The target is a type II toxin-antitoxin system RelE/ParE family toxin from Planctomycetota.

Target sequence: MSLPVVLGPRAQADLRDAFTWYEQQQAGLGRRCLADIGVTFRHIGLFPQGYQQVEGDVRAAPTHRFPYRVYYRLLANEVYVLGVLPDRTDPRHHQRRLARD

Starting antibody Fv, numbered sequentially along each chain: VH: DVQLQESGPSLVKPSQTLSLTCSVTGDSIGNFIWSWIRKFPGNRLEYMGYVFGEEAMNYNPSLKSRISITRDTSKNQYYLDLNSVTTEDTATYYCANNDLDYWGQGTLVTVSA VL: DIVLTQSPATLSVTPGNSVSLSCRASQSVDNYLHWYQQKSHESPRLLIKAVSERLSGIPSRFSGSGSGTDFTLSINSVETEDFGMYFCQQSNGAHYTFGGGTKLEIK

Folding the sequences together gives this model.
Amino acid sequence: MSLPVVLGPRAQADLRDAFTWYEQQQAGLGRRCLADIGVTFRHIGLFPQGYQQVEGDVRAAPTHRFPYRVYYRLLANEVYVLGVLPDRTDPRHHQRRLARD
Amino acid sequence: DVQLQESGPSLVKPSQTLSLTCSVTGDSIGNFIWSWIRKFPGNRLEYMGYVFGEEAMNYNPSLKSRISITRDTSKNQYYLDLNSVTTEDTATYYCANNDLDYWGQGTLVTVSA
Amino acid sequence: DIVLTQSPATLSVTPGNSVSLSCRASQSVDNYLHWYQQKSHESPRLLIKAVSERLSGIPSRFSGSGSGTDFTLSINSVETEDFGMYFCQQSNGAHYTFGGGTKLEIK
């Protein structure tokens, strides 16, 4: 039984940013990037405890084909996605975005 | 540019399921966030929820046990199902994109015996 | 839920005068506060996002300000096409909520 995956408002914005950036590089890449992120959401829903805690109760799951990490918190009845950030981003930038939650 | 159009019944009986369709033109719905919002008599707006593909969603907690938002990429449509409706669900229903800057025209659904 | 309280509920104004509409949040929404206009028989129209970012095509007489919990939409020199409902909406909480609206009407 998979848990529902709930996207917070920053995660929603991150998906738009990822789509826009890759679509500017080549038509169709944005959609493939979001599809890859979607596969990671599905895996998190199936195995919410299967990914490493990276700070407090926040876990991070890497995407497969694109260089992103999905940051999430496991709640009682759902996975709450805090952000979807590129691996190349400055660690201080990731910490700043995640701290708001 | 992106255009959205709601369709579905204008009258639903209490205890039935309200089912609406949003048809999207000008872009593919596949890997994007698409929302449903409703406006009650008396001008109160309520964000109902959204879908991102079939992998993720966010539903208003007050509707969580009754609501489902789904999609069909081959038809470029996404859907709202609201179960066990009452007269309190009478509203104008809108579909919209993730930034809420493109909205459909809205469709009035009346729940009445 | 984050409750957005808009005031006044109704604001009557003579065209050419300036007005300010208030939106107060029950807890901080940072800068994730947006303003919509809805005229009779039309869909809501996004005017300003992220407190102060006016969308393309929105007249410069509309401006937004505020932070945290207190936000204002200002309309300088109101025109007849500006009458209608105005809503604030937040996107900082677990799910989006709208304010109760302010009706801007001709005096």
């Amino acid at each position: 039984m998979s848990l529902p995956v709930v996207l917070g408002p920053r995660a929603q914005a991150d998906l738009r940013d990822a789509f826009t950036w890759y679509e500017q590089q080549q038509a169709g890449l944005g959609r493939r990037c979001l599809a890859d992120i979607g596969v990671t959401f599905r895996h998190i829903g199936l195995f919410p405890q299967g990914y490493q805690q990276v700070e407090g109760d926040v876990r991070a799951a890497p995407t497969h084909r694109f260089p992103y990490r999905v940051y999430y918190r496991l709640l009682a009845n759902e996975v709450y996605v805090l952000g979807v950030l590129p691996d190349r981003t400055d660690p201080r930038h990731h910490q700043r975005r995640l701290a708001r939650d | 540019d992106v255009q959205l159009q709601e369709s579905g019944p204008s009258l639903v009986k209490p205890s039935q399921t309200l089912s609406l369709t949003c048809s999207v033109t000008g872009d593919s719905i596949g890997n994007f966030i698409w929302s449903w919002i409703r406006k009650f008599p008396g001008n109160r707006l309520e964000y109902m929820g959204y879908v991102f593909g079939e992998e993720a969603m966010n539903y208003n907690p007050s509707l969580k046990s009754r609501i489902s938002i789904t999609r069909d990429t081959s038809k470029n449509q996404y859907y709202l199902d609201l179960n066990s409706v009452t007269t309190e669900d009478t509203a104008t229903y809108y579909c919209a994109n993730n930034d809420l800057d493109y909205w459909g025209q809205g469709t009035l659904v009346t729940v009445s015996a | 839920d984050i409750v957005l309280t808009q005031s006044p509920a109704t604001l009557s104004v003579t065209p050419g005068n300036s007005v300010s509409l208030s939106c107060r949040a029950s807890q901080s929404v940072d800068n994730y506060l947006h303003w919509y206009q809805q005229k009779s028989h039309e869909s809501p129209r996004l005017l300003i996002k992220a407190v102060s970012e006016r969308l393309s095509g929105i007249p410069s007489r509309f401006s937004g300000s505020g932070s945290g919990t207190d936000f204002t939409l200002s309309i300088n020199s109101v025109e007849t096409e500006d009458f209608g409902m105005y809503f604030c909406q937040q996107s900082n909480g677990a799910h989006y909520t709208f304010g109760g609206g302010t009706k801007l009407e001709i005096k």

All structures and binding outcomes here are computed predictions, with no affinity measurements behind them.

## Mutant 1: heavy 27 and 56

What do heavy D27E in CDR-H1 and heavy A56V in CDR-H2 do together?

Prediction: The mutant scores below the starting design, which remains the reference. Both side chains grow, but neither design docks convincingly, so contacts cannot explain the loss.

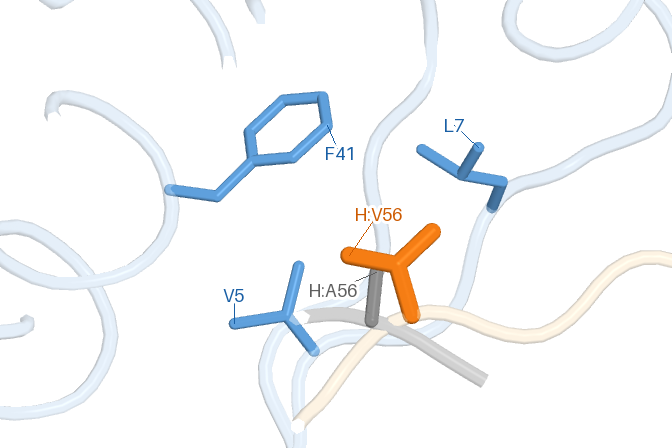
Heavy A56V beside target V5, L7 and F41, with the old side chain gray, the new one orange and target residues blue. These views use one predicted model apiece and draw its polar contacts as dashes; a bond that most other predictions lack is treated as absent in the text.

## Mutant 2: heavy 53

How does heavy G53T in CDR-H2 fare?

Prediction: It brings a predicted gain and becomes the reference. The model now settles on a pose, with heavy T53 grazing target G38. So slight a contact explains little; threonine may instead help by restricting the loop's flexibility.

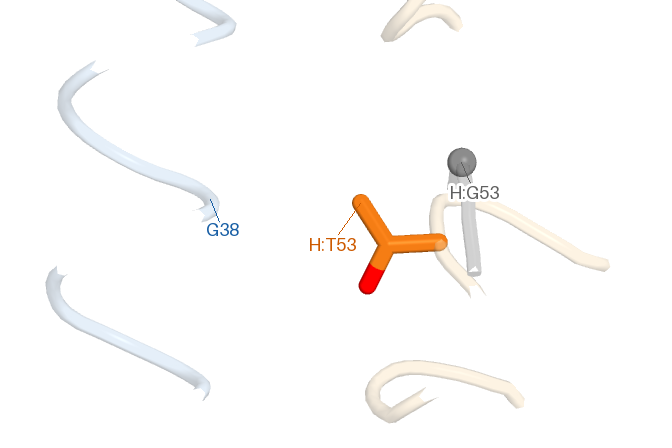
Heavy G53T with target G38.

## Mutant 3: light 32 and 96

What if light Y32F in CDR-L1 and light Y96F in CDR-L3 remove both hydroxyls?

Prediction: The calculation disfavors the pair. In the reference, light Y32 brushes target R10 and light Y96 hydrogen-bonds to target Q12. The mutant has no dependable pose, and either mutation could be responsible.

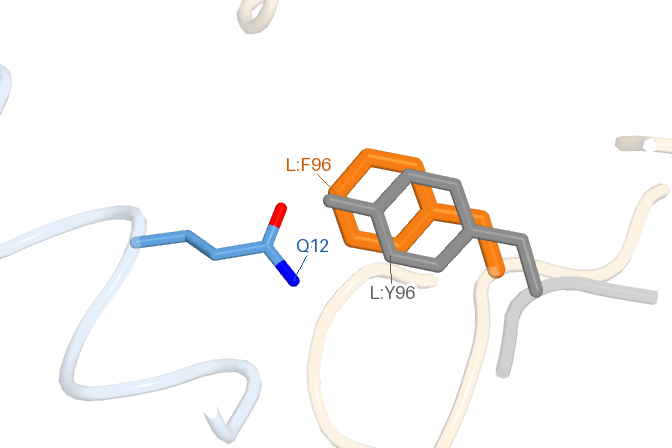
Light Y96F with target Q12.

## Mutant 4: heavy 52

What does heavy L52, from the CDR-H2 mutation F52L, offer?

Prediction: The result is a large predicted loss. Heavy F52 rests against target L15, G38 and F41, a nonpolar patch on the helices. Leucine is hydrophobic too, but probably cannot cover it as the ring does, and the pose becomes uncertain.

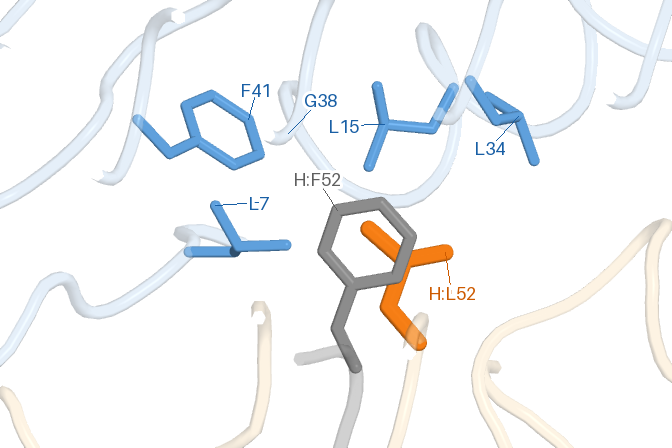
Heavy F52L with target L7, L15, L34, G38 and F41.

## Mutant 5: heavy 52

What about a small polar residue there, with heavy F52S?

Prediction: It scores far below the reference. No reliable pose emerges; serine would presumably leave the same patch uncovered and put a hydroxyl in greasy surroundings.

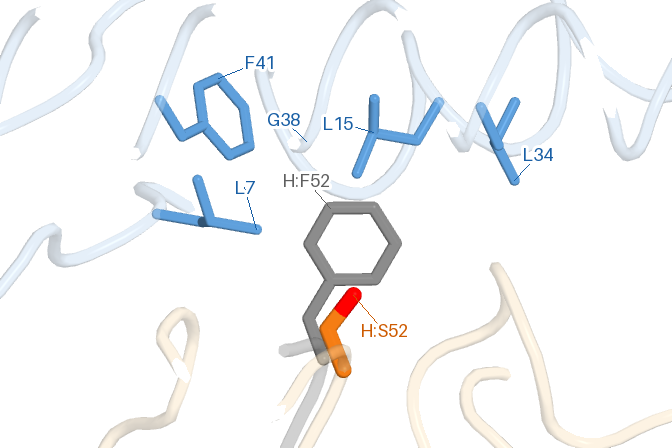
Heavy F52S, overlaid on the reference pose, with target L7, L15, L34, G38 and F41.

## Mutant 6: heavy 27

What follows from heavy D27T?

Prediction: The predicted effect is strongly negative. Heavy D27 forms a salt bridge with target R31, which neutral threonine cannot make. That may be why the model no longer places the antibody with confidence.

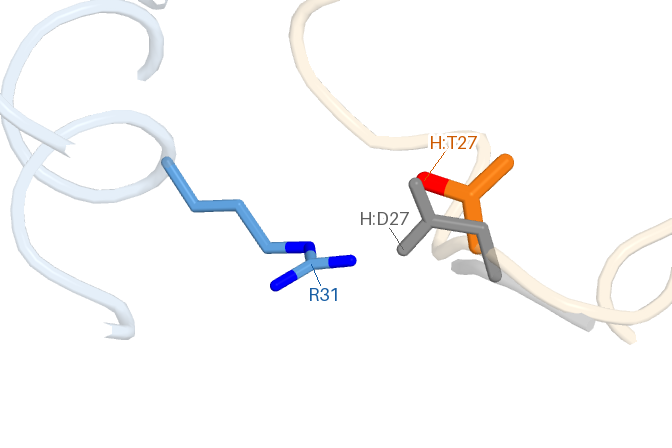
Heavy D27T, overlaid on the reference pose, with target R31.

## Mutant 7: heavy 56

How does a larger hydrophobic residue, heavy A56I, compare?

Prediction: It is heavily disfavored by the calculation. Heavy A56 nestles against V5 on a target strand, whereas the mutant lacks a settled pose. Space may be too tight for branching, which would also fit the earlier pair containing heavy A56V.

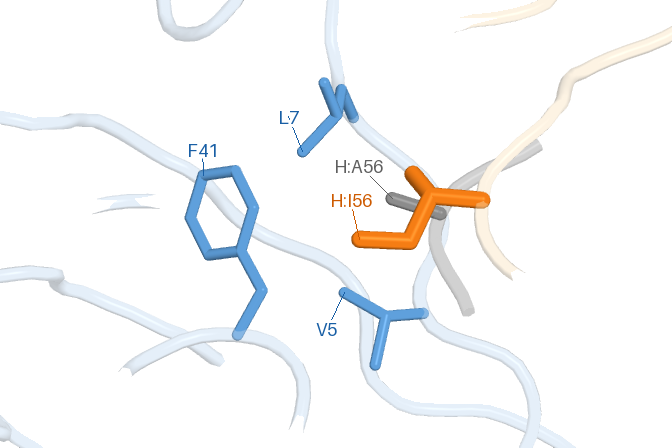
Heavy A56I with target V5, L7 and F41.

## Mutant 8: heavy 55

What happens with heavy E55L in CDR-H2?

Prediction: A large predicted loss follows. Heavy E55 makes a backbone-to-backbone hydrogen bond with target V5, and both lies against and forms a salt bridge with target R42. The mutant's placement is uncertain; since leucine keeps the backbone groups, the missing charge is the likelier cause.

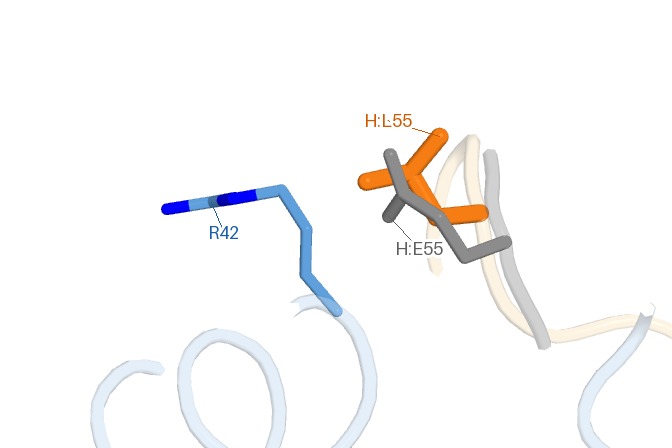
Heavy E55L with target R42.

## Mutant 9: light 96

What does light Y96F do alone?

Prediction: It scores about level with the reference, which stays. The hydrogen bond to target Q12 gives way to a faint contact, so the hydroxyl appears dispensable. The loss in mutant 3 therefore points to light Y32F or to the combination.

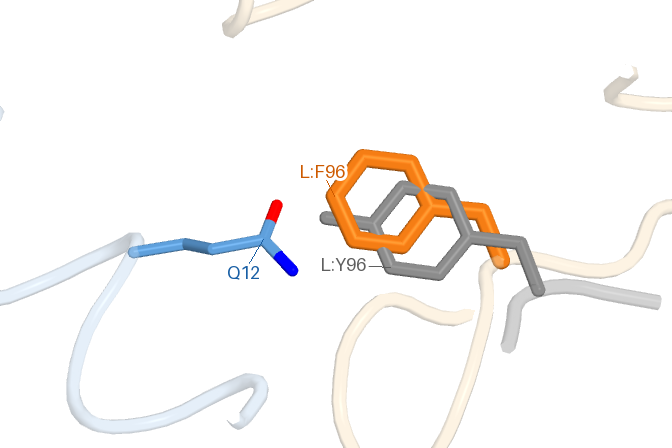
Light Y96F with target Q12.

## Mutant 10: heavy 32

How does heavy F32G in CDR-H1 compare?

Prediction: The predicted effect is negative. Heavy F32 lies against target F19 and L34, both on helices. Glycine removes that hydrophobic packing and may loosen the loop, and no convincing pose remains.

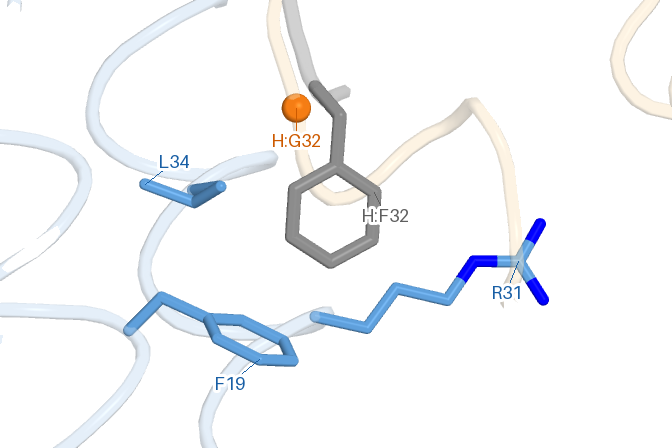
Heavy F32G with target F19, R31 and L34.

## Mutant 11: light 93

What comes of light G93N in CDR-L3?

Prediction: The calculation sees essentially no change, and the mutation is not kept. Glycine and asparagine both merely skim target P9, suggesting a tolerant position at the rim.

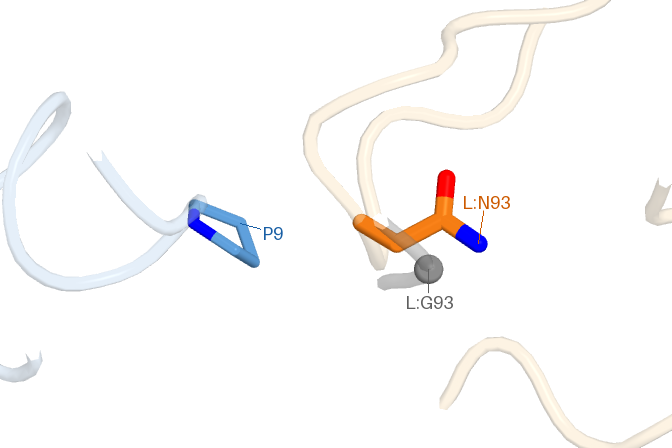
Light G93N with target P9.

## Mutant 12: heavy 57

What does a ring do in CDR-H2, with heavy M57F?

Prediction: It gives a large predicted gain and becomes the reference. Heavy M57 only grazes target V5 and V6. Heavy F57 packs against target P4 and forms a backbone-to-backbone hydrogen bond with V5. Aromatic rings suit proline, and this packing may align the loop with the target strand.

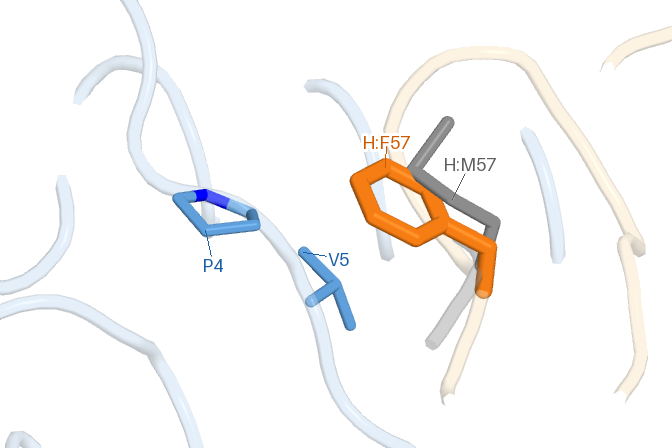
Heavy M57F with target P4 and V5.

## Mutant 13: heavy 52

How does heavy F52I fare in this background?

Prediction: It scores far below the reference. The ring's contacts with target L15, G38 and F41 give way to an uncertain pose. Taken with leucine and serine, this suggests the patch needs a broad aromatic face.

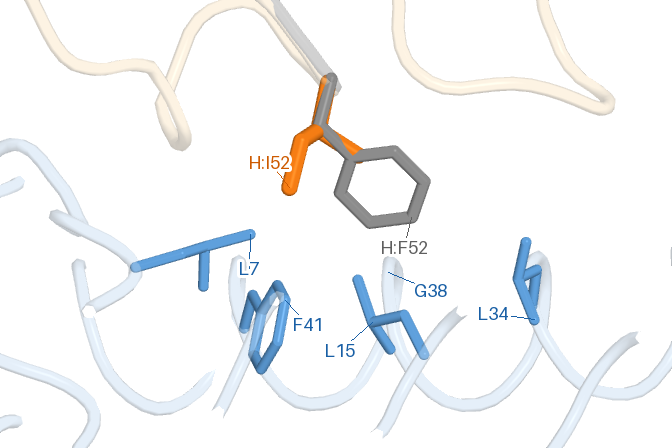
Heavy F52I, overlaid on the reference pose, with target L7, L15, L34, G38 and F41.

## Mutant 14: light 92 and 93

What do light N92D and light G93Q in CDR-L3 do together?

Prediction: The calculation favors the pair, and both enter the reference. Light N92 hydrogen-bonds to target R10; light D92 makes a backbone hydrogen bond to R10 and salt bridges with target R10 and R100. Light Q93, like glycine, only brushes target P9, while heavy I33 gains packing against target L7. Charge pairing is a plausible cause, but neither mutation is tested alone.

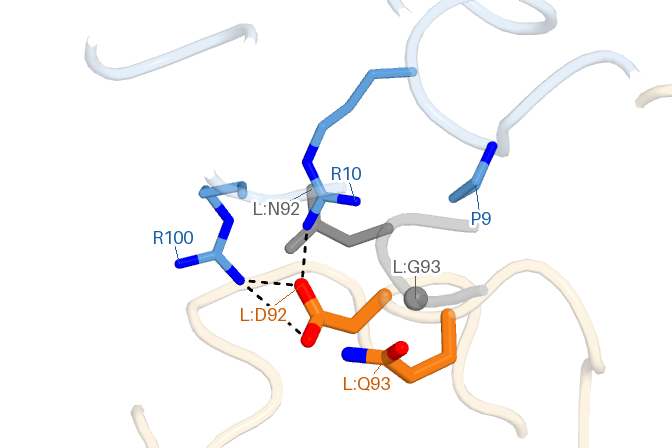
Light N92D and G93Q with target P9, R10 and R100.

## Mutant 15: light 94

What is the effect of light A94P in CDR-L3?

Prediction: The predicted effect is strongly negative. Light A94 makes glancing contact with target P9 and Y80, while proline packs against target V6 and Y80. The closer packing does not explain the loss; proline may strain the loop's backbone.

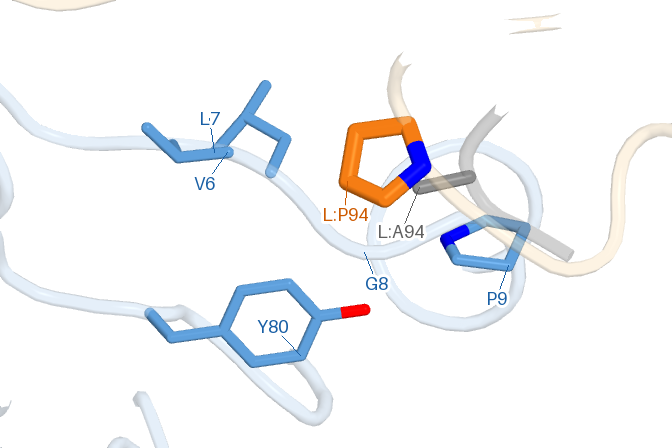
Light A94P with target V6, L7, G8, P9 and Y80.

## Mutant 16: light 96

What about a positive charge, with light Y96K?

Prediction: It scores above the reference and is carried forward. Light Y96's hydrogen bond to target Q12 becomes a marginal contact, and light D92 loses its backbone hydrogen bond to target R10. These changes do not account for the gain.

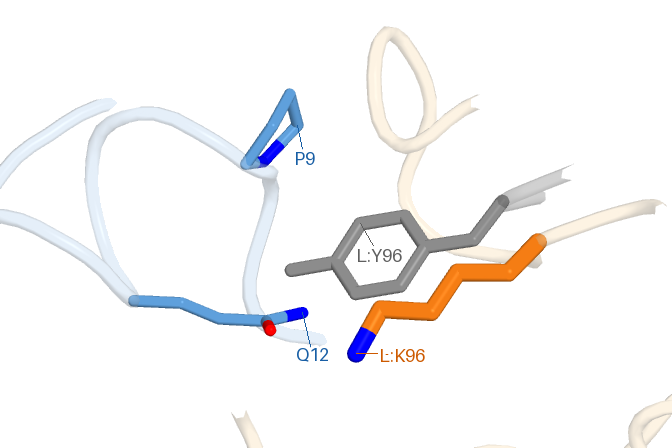
Light Y96K with target P9 and Q12.

## The resulting design

The best design carries heavy G53T and M57F with light N92D, G93Q and Y96K. It scores far above the start and has a confidently modelled interface.

Final sequence: VH: DVQLQESGPSLVKPSQTLSLTCSVTGDSIGNFIWSWIRKFPGNRLEYMGYVFTEEAFNYNPSLKSRISITRDTSKNQYYLDLNSVTTEDTATYYCANNDLDYWGQGTLVTVSA VL: DIVLTQSPATLSVTPGNSVSLSCRASQSVDNYLHWYQQKSHESPRLLIKAVSERLSGIPSRFSGSGSGTDFTLSINSVETEDFGMYFCQQSDQAHKTFGGGTKLEIK

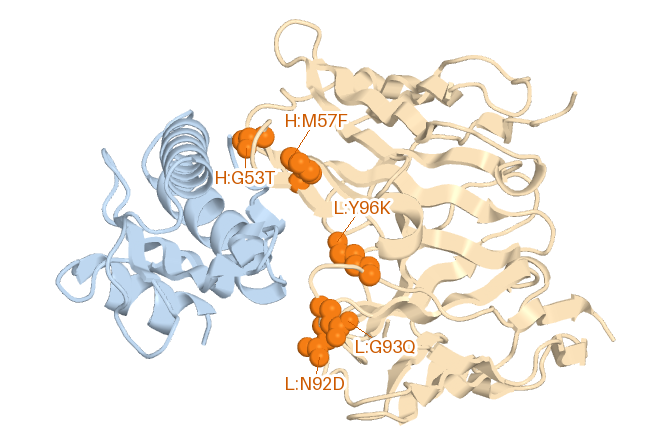
The whole final complex, with the target pale blue, the binder pale orange and side chains that differ from the start as orange spheres.

## What this target wants

The predictions favor an interface carried mainly by the heavy chain. Aromatic rings suit heavy F52 against target L7, L15 and F41, heavy F32 against target F19, R31 and L34, and heavy F57 against target P4. Along the target strand, heavy E55 and F57 pair with the backbone of V5, heavy A56 fits best as a small residue, and heavy Y50 hydrogen-bonds to the backbone of L7. Threonine is preferred to glycine at heavy 53.

Acidic residues suit the target's arginines: heavy D27 at R31, heavy E55 beside R42 and the unvaried heavy D99 at R16. Light D92 with Q93 is favored as a pair, and lysine is favored at light 96 for unclear reasons. Light K49, in the framework, sits near the like-charged target R16, an untested liability.

The calculations argue against replacing the rings at heavy 32 or 52 with smaller residues, removing the charge at heavy 27 or 55, enlarging heavy 56, or placing proline at light 94.